# Editing a minibinder against a bacterial STAS/SEC14 domain-containing protein

The target is a bacterial STAS/SEC14 domain-containing protein.

Target sequence: MSVIRVEAQLTPGQLLEAVAQLPRSELKRFAEKVLALVPRQDRGRLSRTESSLLKKINQGVPEDLQARFDALVAKRQIGDLAAAEHDELLSLTEQLEALDAKRVGYLAELARYRRTSLPDLMTELGIKQPPYA

Starting binder sequence: MILIIILAMILTALRKLKRALLELMWSAIDNADDDDDEADNIIDIALSKFNQAEELNKKVRKKYDKEIKKAKQ

Folding the sequences together gives this model.
Amino acid sequence: MSVIRVEAQLTPGQLLEAVAQLPRSELKRFAEKVLALVPRQDRGRLSRTESSLLKKINQGVPEDLQARFDALVAKRQIGDLAAAEHDELLSLTEQLEALDAKRVGYLAELARYRRTSLPDLMTELGIKQPPYA
Amino acid sequence: MILIIILAMILTALRKLKRALLELMWSAIDNADDDDDEADNIIDIALSKFNQAEELNKKVRKKYDKEIKKAKQ
């Protein structure tokens, strides 16, 4: 006696009726598992929003700005900073601080989008508060 | 003359305010618990005030630059 297989088809409506009978907590858990089955292509639009935020977060400081800041900091350390260079260093510091503020805003947006804490997101992305001179 | 000094003092105060708001944002991040909506709210408010200070700084800087130019004529 071999195994007898019976194939039964469930309509989407029958499936919905069965799922609707679940307690609210079980329905929530089921919905989370269903969302985990969503193909990567359907997550592409959500990934686009995420990719935009990650691009802004990872855009970083312009290389010219960072290099000039580092050079002036080095000159200050050895006492070779002229008055005009002190004014330039102050201006560069303000620009770096403005970029940092924007980056924090994007990080907060991403944390809300992913429904994760900011500390966990910062650790995941390897981001720390930038040092300023 | 006196106006230039006042505008310079305002620019200095705005710079200090922006720095304090940025430090507040990072402090909120460092002290946040998991699921800490209060930290998110603090960051949103501080960022809004930072942007307001930045816009005011642009206006004051513009006027400061005009007054410096007039003083050099």

Every complex described here is a model, so all structures and binding outcomes are predicted rather than measured.

## 1. Binder Asn41

Each mutant is compared with its parent, the best design so far. The first has arginine in place of Asn41, a second-helix residue with no steady target contact. The modelled interface is essentially unchanged, and the parent stays. Arginine finds no lasting partner either.

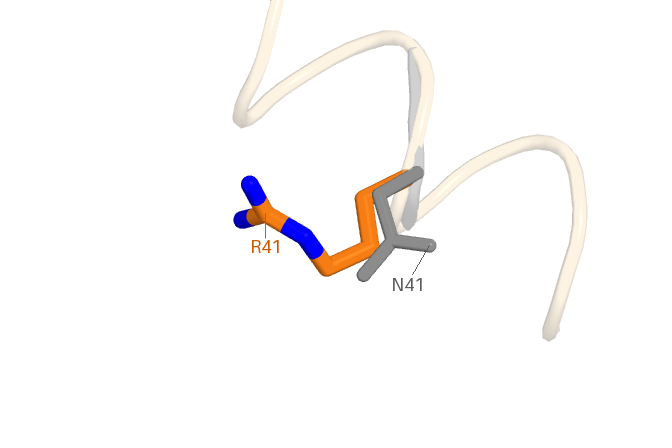
Arginine in place of Asn41, with the old side chain gray and the new one orange; target residues, blue in these close-ups, are too distant to appear. Only one of the repeated predictions is pictured each time, with dashes for its possible hydrogen bonds; the discussion ignores those that don't recur across predictions.

## 2. Binder Asp34

This mutant has serine in place of Asp34, which ends the first helix near the target's like-charged Asp120. The edit is computed to be neutral and is dropped. Removing a repulsion sounds helpful, but the mutant's placement is uncertain and no benefit emerges.

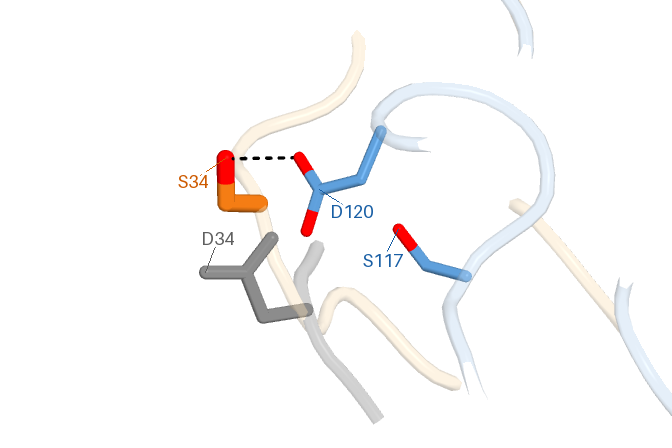
Serine in place of Asp34, with target Ser117 and Asp120.

## 3. Binder Glu23 and Asp33

The first helix takes aspartate in place of Glu23, which has no steady contact, and proline in place of Asp33, which grazes target Ser117. The modelled interface holds about level, so the parent remains. No reliable pose emerges, but neither original side chain appears essential at this stage.

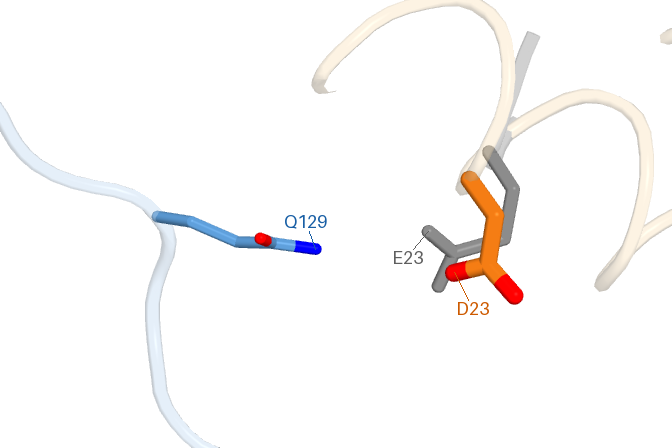
Aspartate in place of Glu23, with target Gln129.

## 4. Binder Arg19 and Leu47

Here the edits are lysine in place of Arg19, which forms a salt bridge with target Glu97, and methionine in place of Leu47, which rests against target Ala101. The pair is computed to be unfavorable and is discarded.

The new contacts cannot be read reliably. Lysine keeps the charge but has less reach, while methionine is more flexible than leucine; either could be responsible.

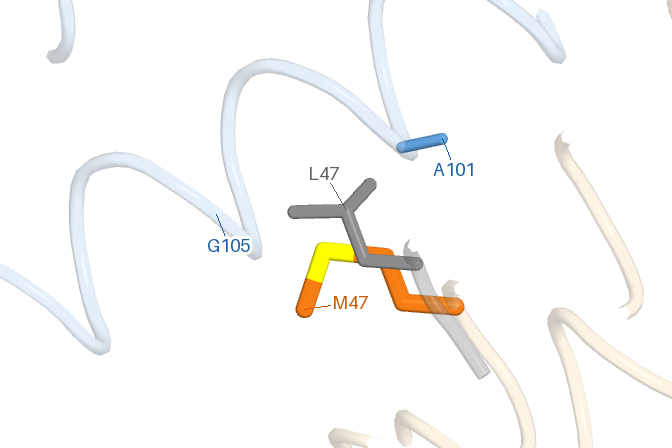
Methionine in place of Leu47, with target Ala101 and Gly105.

## 5. Binder Leu22 and Glu54

This mutant combines glutamate in place of Leu22 with glutamine in place of Glu54. The leucine nestles among target Glu97, Asp100, Ala101 and Tyr132, whereas Glu54 only brushes target Ala98. The modelled interface deteriorates, and the parent is kept.

The pose is uncertain. An acid at position 22 would sacrifice nonpolar packing and face the target's own acids, a plausible cost, although the edits are not separated.

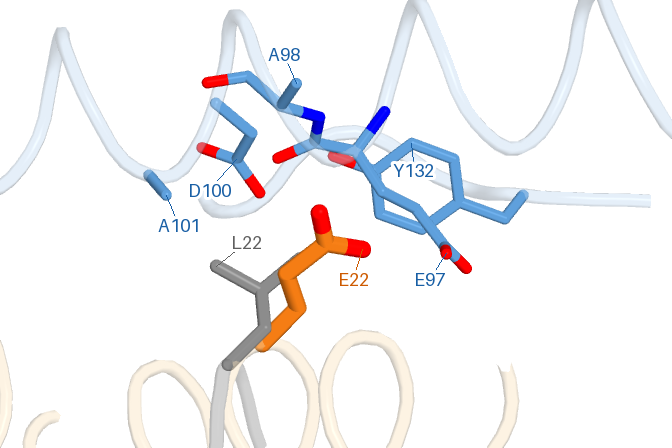
Glutamate in place of Leu22, overlaid on the parent's pose with target Glu97, Ala98, Asp100, Ala101 and Tyr132.

## 6. Binder Trp26

The edit is lysine in place of Trp26. This first-helix tryptophan hydrogen-bonds to target Asp100 and lies against that residue, Val104, Met122, Lys128, Gln129 and Pro130. The result is computed to be unfavorable, and lysine is rejected.

The model cannot place this mutant with confidence. Lysine could in principle pair with Asp100, but a slender chain probably cannot replace the ring's broad packing surface.

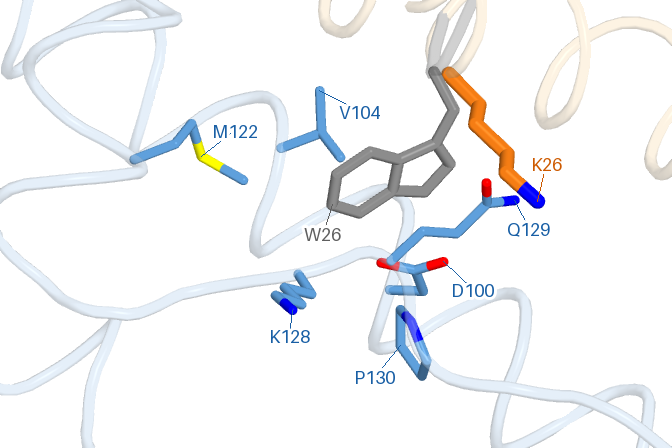
Lysine in place of Trp26, overlaid on the parent's pose with target Asp100, Val104, Met122, Lys128, Gln129 and Pro130.

## 7. Binder Asn57

The second helix receives glutamine in place of Asn57, which makes no lasting contact with the target. The modelled interface improves, and this mutant becomes the parent.

Gln57 hydrogen-bonds to target Glu94. Glutamine carries the same amide as asparagine on a chain one carbon longer, which likely supplies the missing reach.

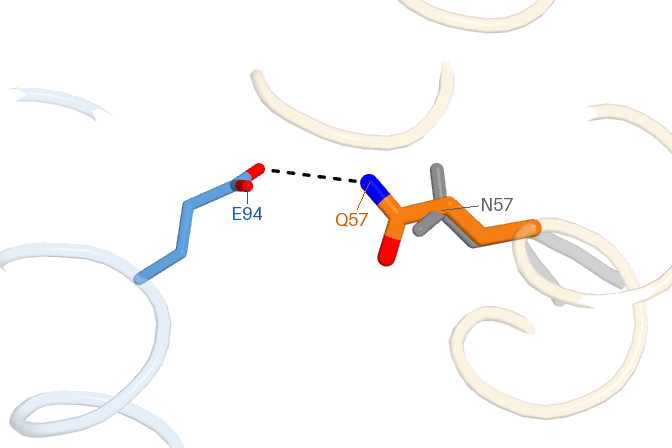
Glutamine in place of Asn57, with target Glu94.

## 8. Binder Glu54

Next comes leucine in place of Glu54, at the fringe of target Ala98. The modelled interface deteriorates, so glutamate stays. No trustworthy pose results, and the parent's faint contact does not explain the loss.

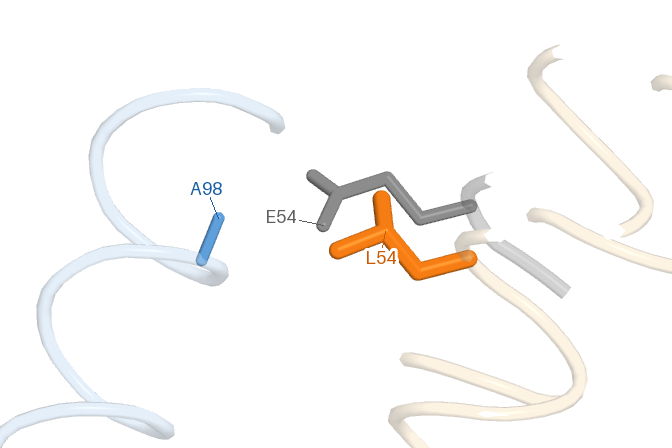
Leucine in place of Glu54, with target Ala98.

## 9. Binder Ser27

This mutant has glutamate in place of Ser27, a first-helix residue without a steady target partner. The edit is computed to be unfavorable and is set aside. Its pose is unresolved. Extra negative charge may be unwelcome near an acidic stretch of the target, but no contact demonstrates this.

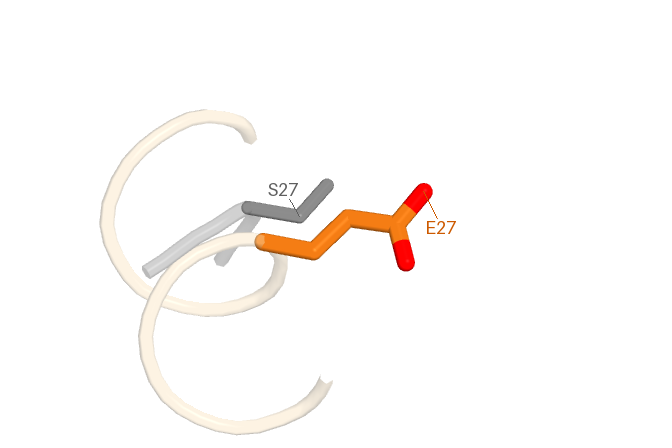
Glutamate in place of Ser27, with no target residue near enough to draw.

## 10. Binder Phe50

The edit is tyrosine in place of Phe50, whose ring extends from the second helix over target Ala98 and Ala101. The modelled interface deteriorates sharply, and phenylalanine is retained.

The mutant has no dependable pose. Tyrosine adds only a hydroxyl, which suggests a close fit over these alanines, with little tolerance for altered shape or a buried polar group.

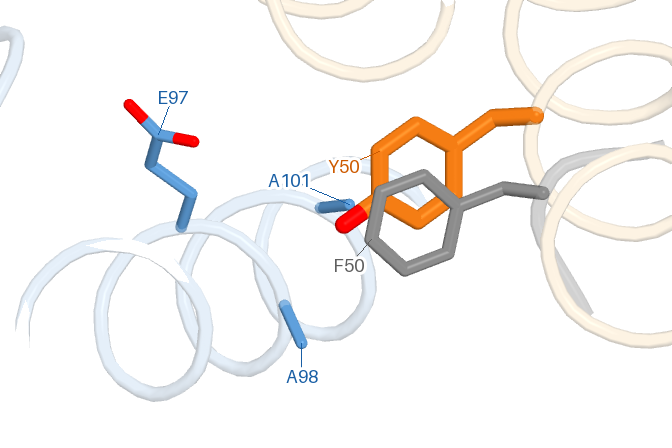
Tyrosine in place of Phe50, with target Glu97, Ala98 and Ala101.

## 11. Binder Trp26 and Asp34

This mutant carries histidine in place of Trp26, which spans the target patch from Asp100 to Pro130, and histidine in place of Asp34, near target Asp120. The combination is computed to be strongly unfavorable and goes no further.

New contacts are uncertain. Histidine's smaller, more polar ring would cover less of the tryptophan's site. Since position 34 tolerated serine, position 26 is the likelier cause, though this is unproven.

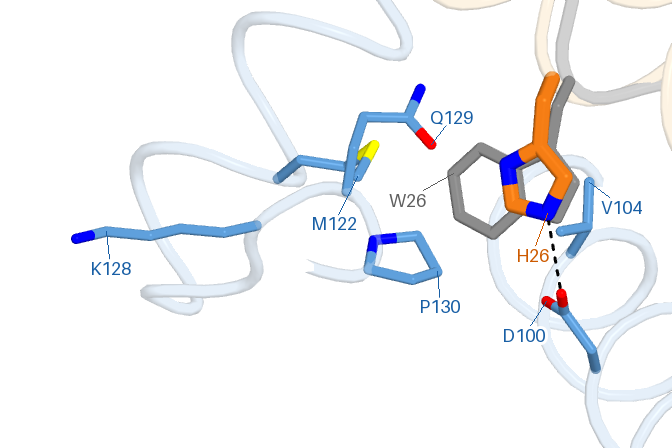
Histidine in place of Trp26, with target Asp100, Val104, Met122, Lys128, Gln129 and Pro130.

## 12. Binder Trp26 and Ile43

The edits are serine in place of Trp26 and threonine in place of Ile43. Both original residues touch target Val104, from different binder helices. The modelled interface deteriorates severely, leaving the parent in place.

The mutant cannot be positioned reliably. Both replacements are smaller and more polar, so they probably strip nonpolar cover from Val104, in unknown shares.

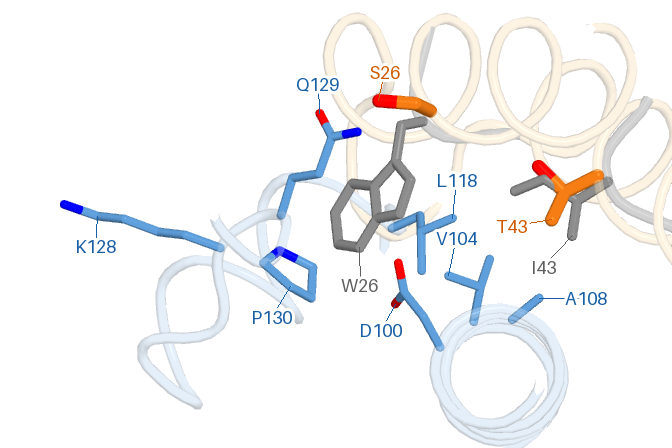
Serine in place of Trp26 and threonine in place of Ile43, overlaid on the parent's pose with target Asp100, Val104, Ala108, Leu118, Lys128, Gln129 and Pro130.

## 13. Binder Phe50

Now the ring over target Ala98 and Ala101 is exchanged for a branched chain, with leucine in place of Phe50. This is computed to be highly unfavorable and is dropped.

Again the pose is unclear. Together with the tyrosine result, this suggests that neither hydrophobicity nor aromaticity alone suffices: the shallow alanine surface seems to suit phenylalanine's flat, nonpolar shape.

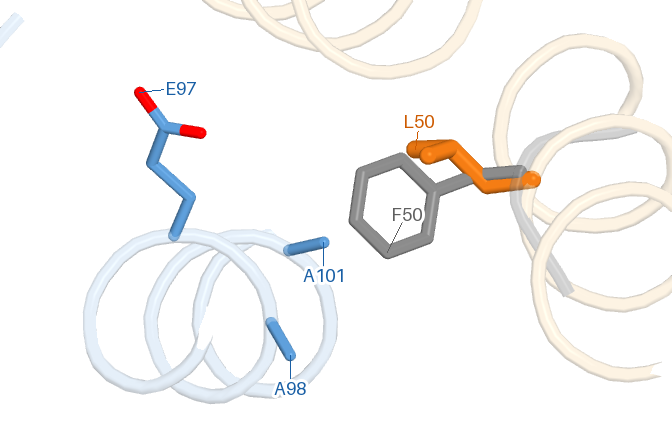
Leucine in place of Phe50, overlaid on the parent's pose with target Glu97, Ala98 and Ala101.

## 14. Binder Asp36 and Ser48

The second helix takes glutamine in place of Asp36 and lysine in place of Ser48; neither old residue touches the target steadily. The modelled interface improves, and both edits pass into the new parent.

Gln36 settles against target Ser117, while Lys48 finds no regular partner. Binder Asp33 now meets target Pro119, binder Leu22 regains contact with target Tyr132, and binder Asp34 no longer crowds target Asp120. A closer fit to the target's loop and a less negative binder may both help, but neither edit is tested alone.

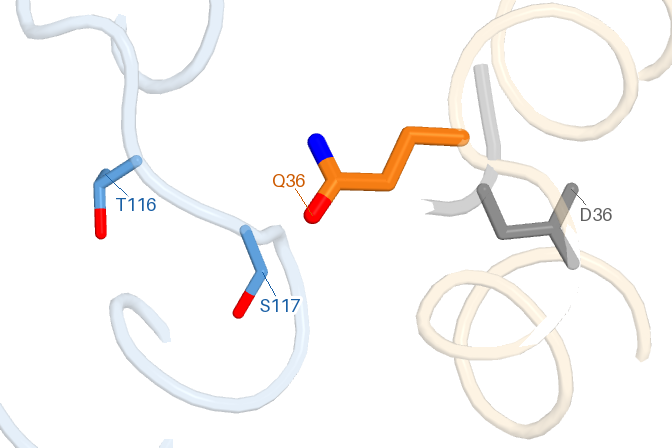
Glutamine in place of Asp36, with target Thr116 and Ser117.

## 15. Binder Leu11 and Asn41

This mutant has isoleucine in place of Leu11, in the first helix, and arginine in place of Asn41. Neither position holds a steady target contact. The pair is computed to be favorable and is carried forward.

The new side chains also lack partners, but binder Arg61 gains a salt bridge with target Glu94, so the effect may be indirect. Arginine alone was neutral in an earlier parent, which does not establish that isoleucine deserves the credit here.

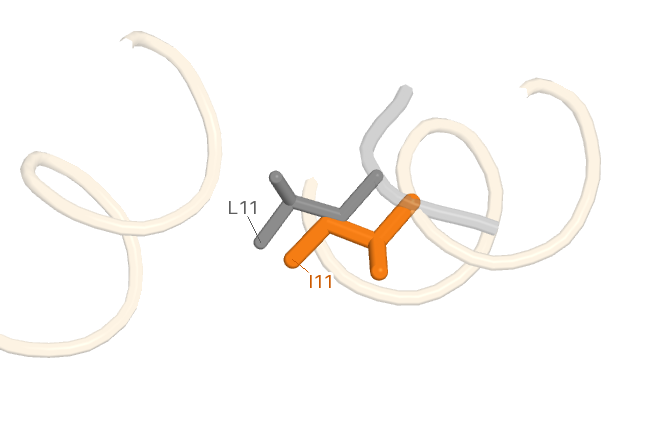
Isoleucine in place of Leu11, with no target residue close enough to show.

## 16. Binder Ile29 and Ala32

The first helix receives valine in place of Ile29, which contacts target Val104 and Leu118, and valine in place of Ala32, which sits against target Pro119. The modelled interface deteriorates markedly, and neither edit is kept.

Val29 only skims target Val104, Leu118, Pro119 and Met122, while Val32 still meets Pro119. Binder Trp26 loses contact with target Lys128, and binder Asp33 with Pro119. Shortening one side chain while enlarging the other may leave a gap and prop the helix away.

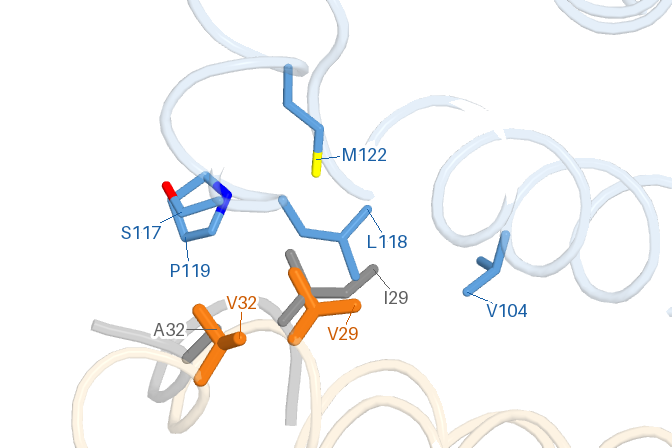
Valine in place of both Ile29 and Ala32, with target Val104, Ser117, Leu118, Pro119 and Met122.

## 17. Binder Leu22

The edit is tyrosine in place of Leu22, which fits among target Glu97, Asp100, Ala101 and Tyr132. It is computed to be very unfavorable, so leucine stays.

Tyr22 hydrogen-bonds to Asp100 and still lies against Glu97, but loses Ala101 and Tyr132. Binder Asp33 leaves target Pro119, while binder Ile29, Ile43 and Leu47 pick up target Met122, Leu118 and Val104, respectively. The ring probably shifts the binder, and the new contacts apparently cannot make up for leucine's snug fit.

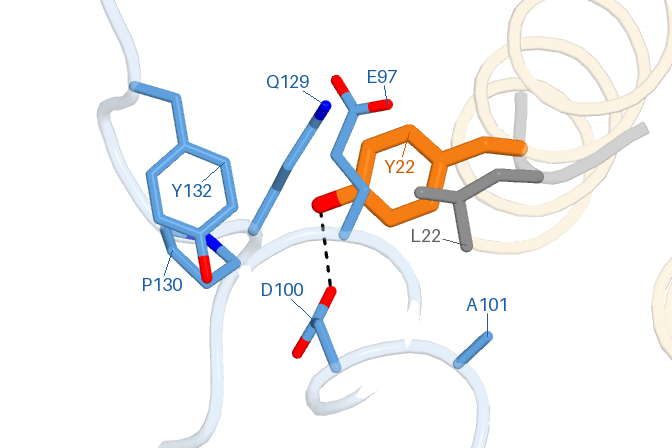
Tyrosine in place of Leu22, with target Glu97, Asp100, Ala101, Gln129, Pro130 and Tyr132.

## 18. Binder Asp40

This mutant has leucine in place of Asp40, a second-helix residue in glancing contact with target Arg112 and Leu118. The modelled interface improves, making this the parent.

Leu40 packs against target Ala108, Arg112 and Leu118, and its backbone hydrogen-bonds to Arg112. Binder Gln36 also gains a hydrogen bond to the backbone of target Thr116. Despite the arginine's charge, this site seems to prefer a nonpolar residue, which can bury the alanine, the leucine and the arginine's carbon chain.

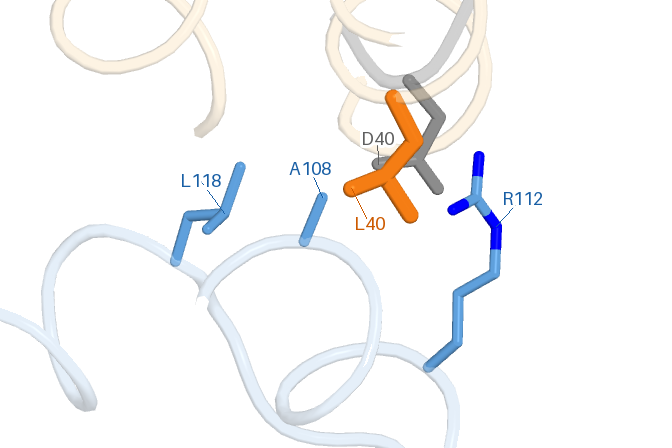
Leucine in place of Asp40, with target Ala108, Arg112 and Leu118.

## 19. Binder Lys69

Near the binder's C-terminus, the edit is glutamate in place of Lys69, which has no steady target contact. The charge reversal is computed to make no real difference and is not adopted. Glutamate likewise stays unpaired.

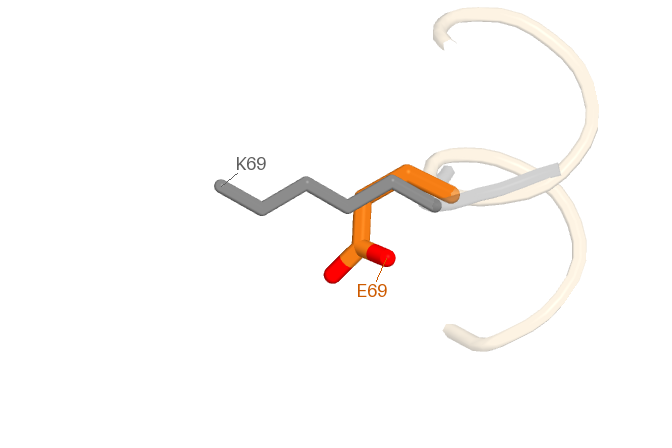
Glutamate in place of Lys69, with no target residue within drawing range.

## The resulting design

Mutant 18 is the best overall. It carries Ile11, Gln36, Leu40, Arg41, Lys48 and Gln57, and its confidently modelled interface is predicted to be far better than the starting one.

Final binder sequence: MILIIILAMIITALRKLKRALLELMWSAIDNADDDQDEALRIIDIALKKFNQAEELQKKVRKKYDKEIKKAKQ

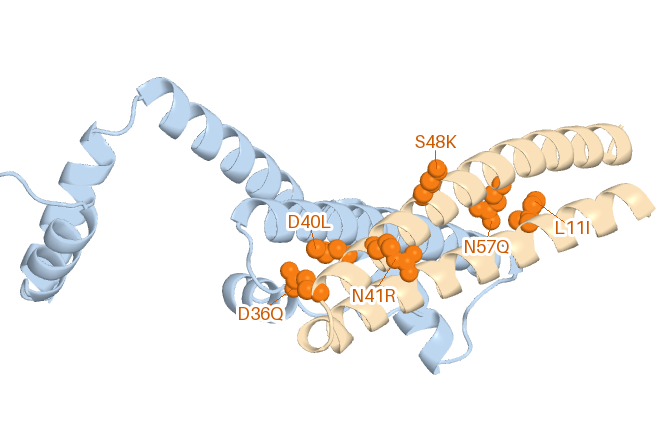
The final complex, with the target pale blue, the binder pale orange and side chains that differ from the start as orange spheres.

## What this target wants

The predictions favor a closely fitted nonpolar core along the target helix bearing Ala98, Ala101, Val104 and Ala108. On the binder, that means leucine at 22, tryptophan at 26 with its hydrogen bond to target Asp100, phenylalanine at 50, and leucine at 40 reaching toward target Leu118. Binder Met25, Ile29, Ile43 and Leu47 complete the core, and small Ala32 sits against target Pro119, though none of these is tested individually.

Around the core, the models favor polar side chains long enough to reach their partners. Target Glu94 receives a hydrogen bond from binder Gln57 and salt bridges from binder Arg15, Lys18 and Arg61. Binder Arg19 pairs with target Glu97, and binder Asp44 with target Arg112. Binder Gln36 hydrogen-bonds to the backbone of target Thr116 and Leu118, and binder Glu23 to target Gln129.

The predictions argue against smaller or more polar residues at binder position 26, tyrosine or leucine at 50, tyrosine and probably acids at 22, and the paired valines at 29 and 32. Glutamate at 27 and leucine at 54 are also disfavored, for less clear reasons. The computed gains all come from positions with little or no initial contact, so the favored approach is to preserve the core and extend its edges.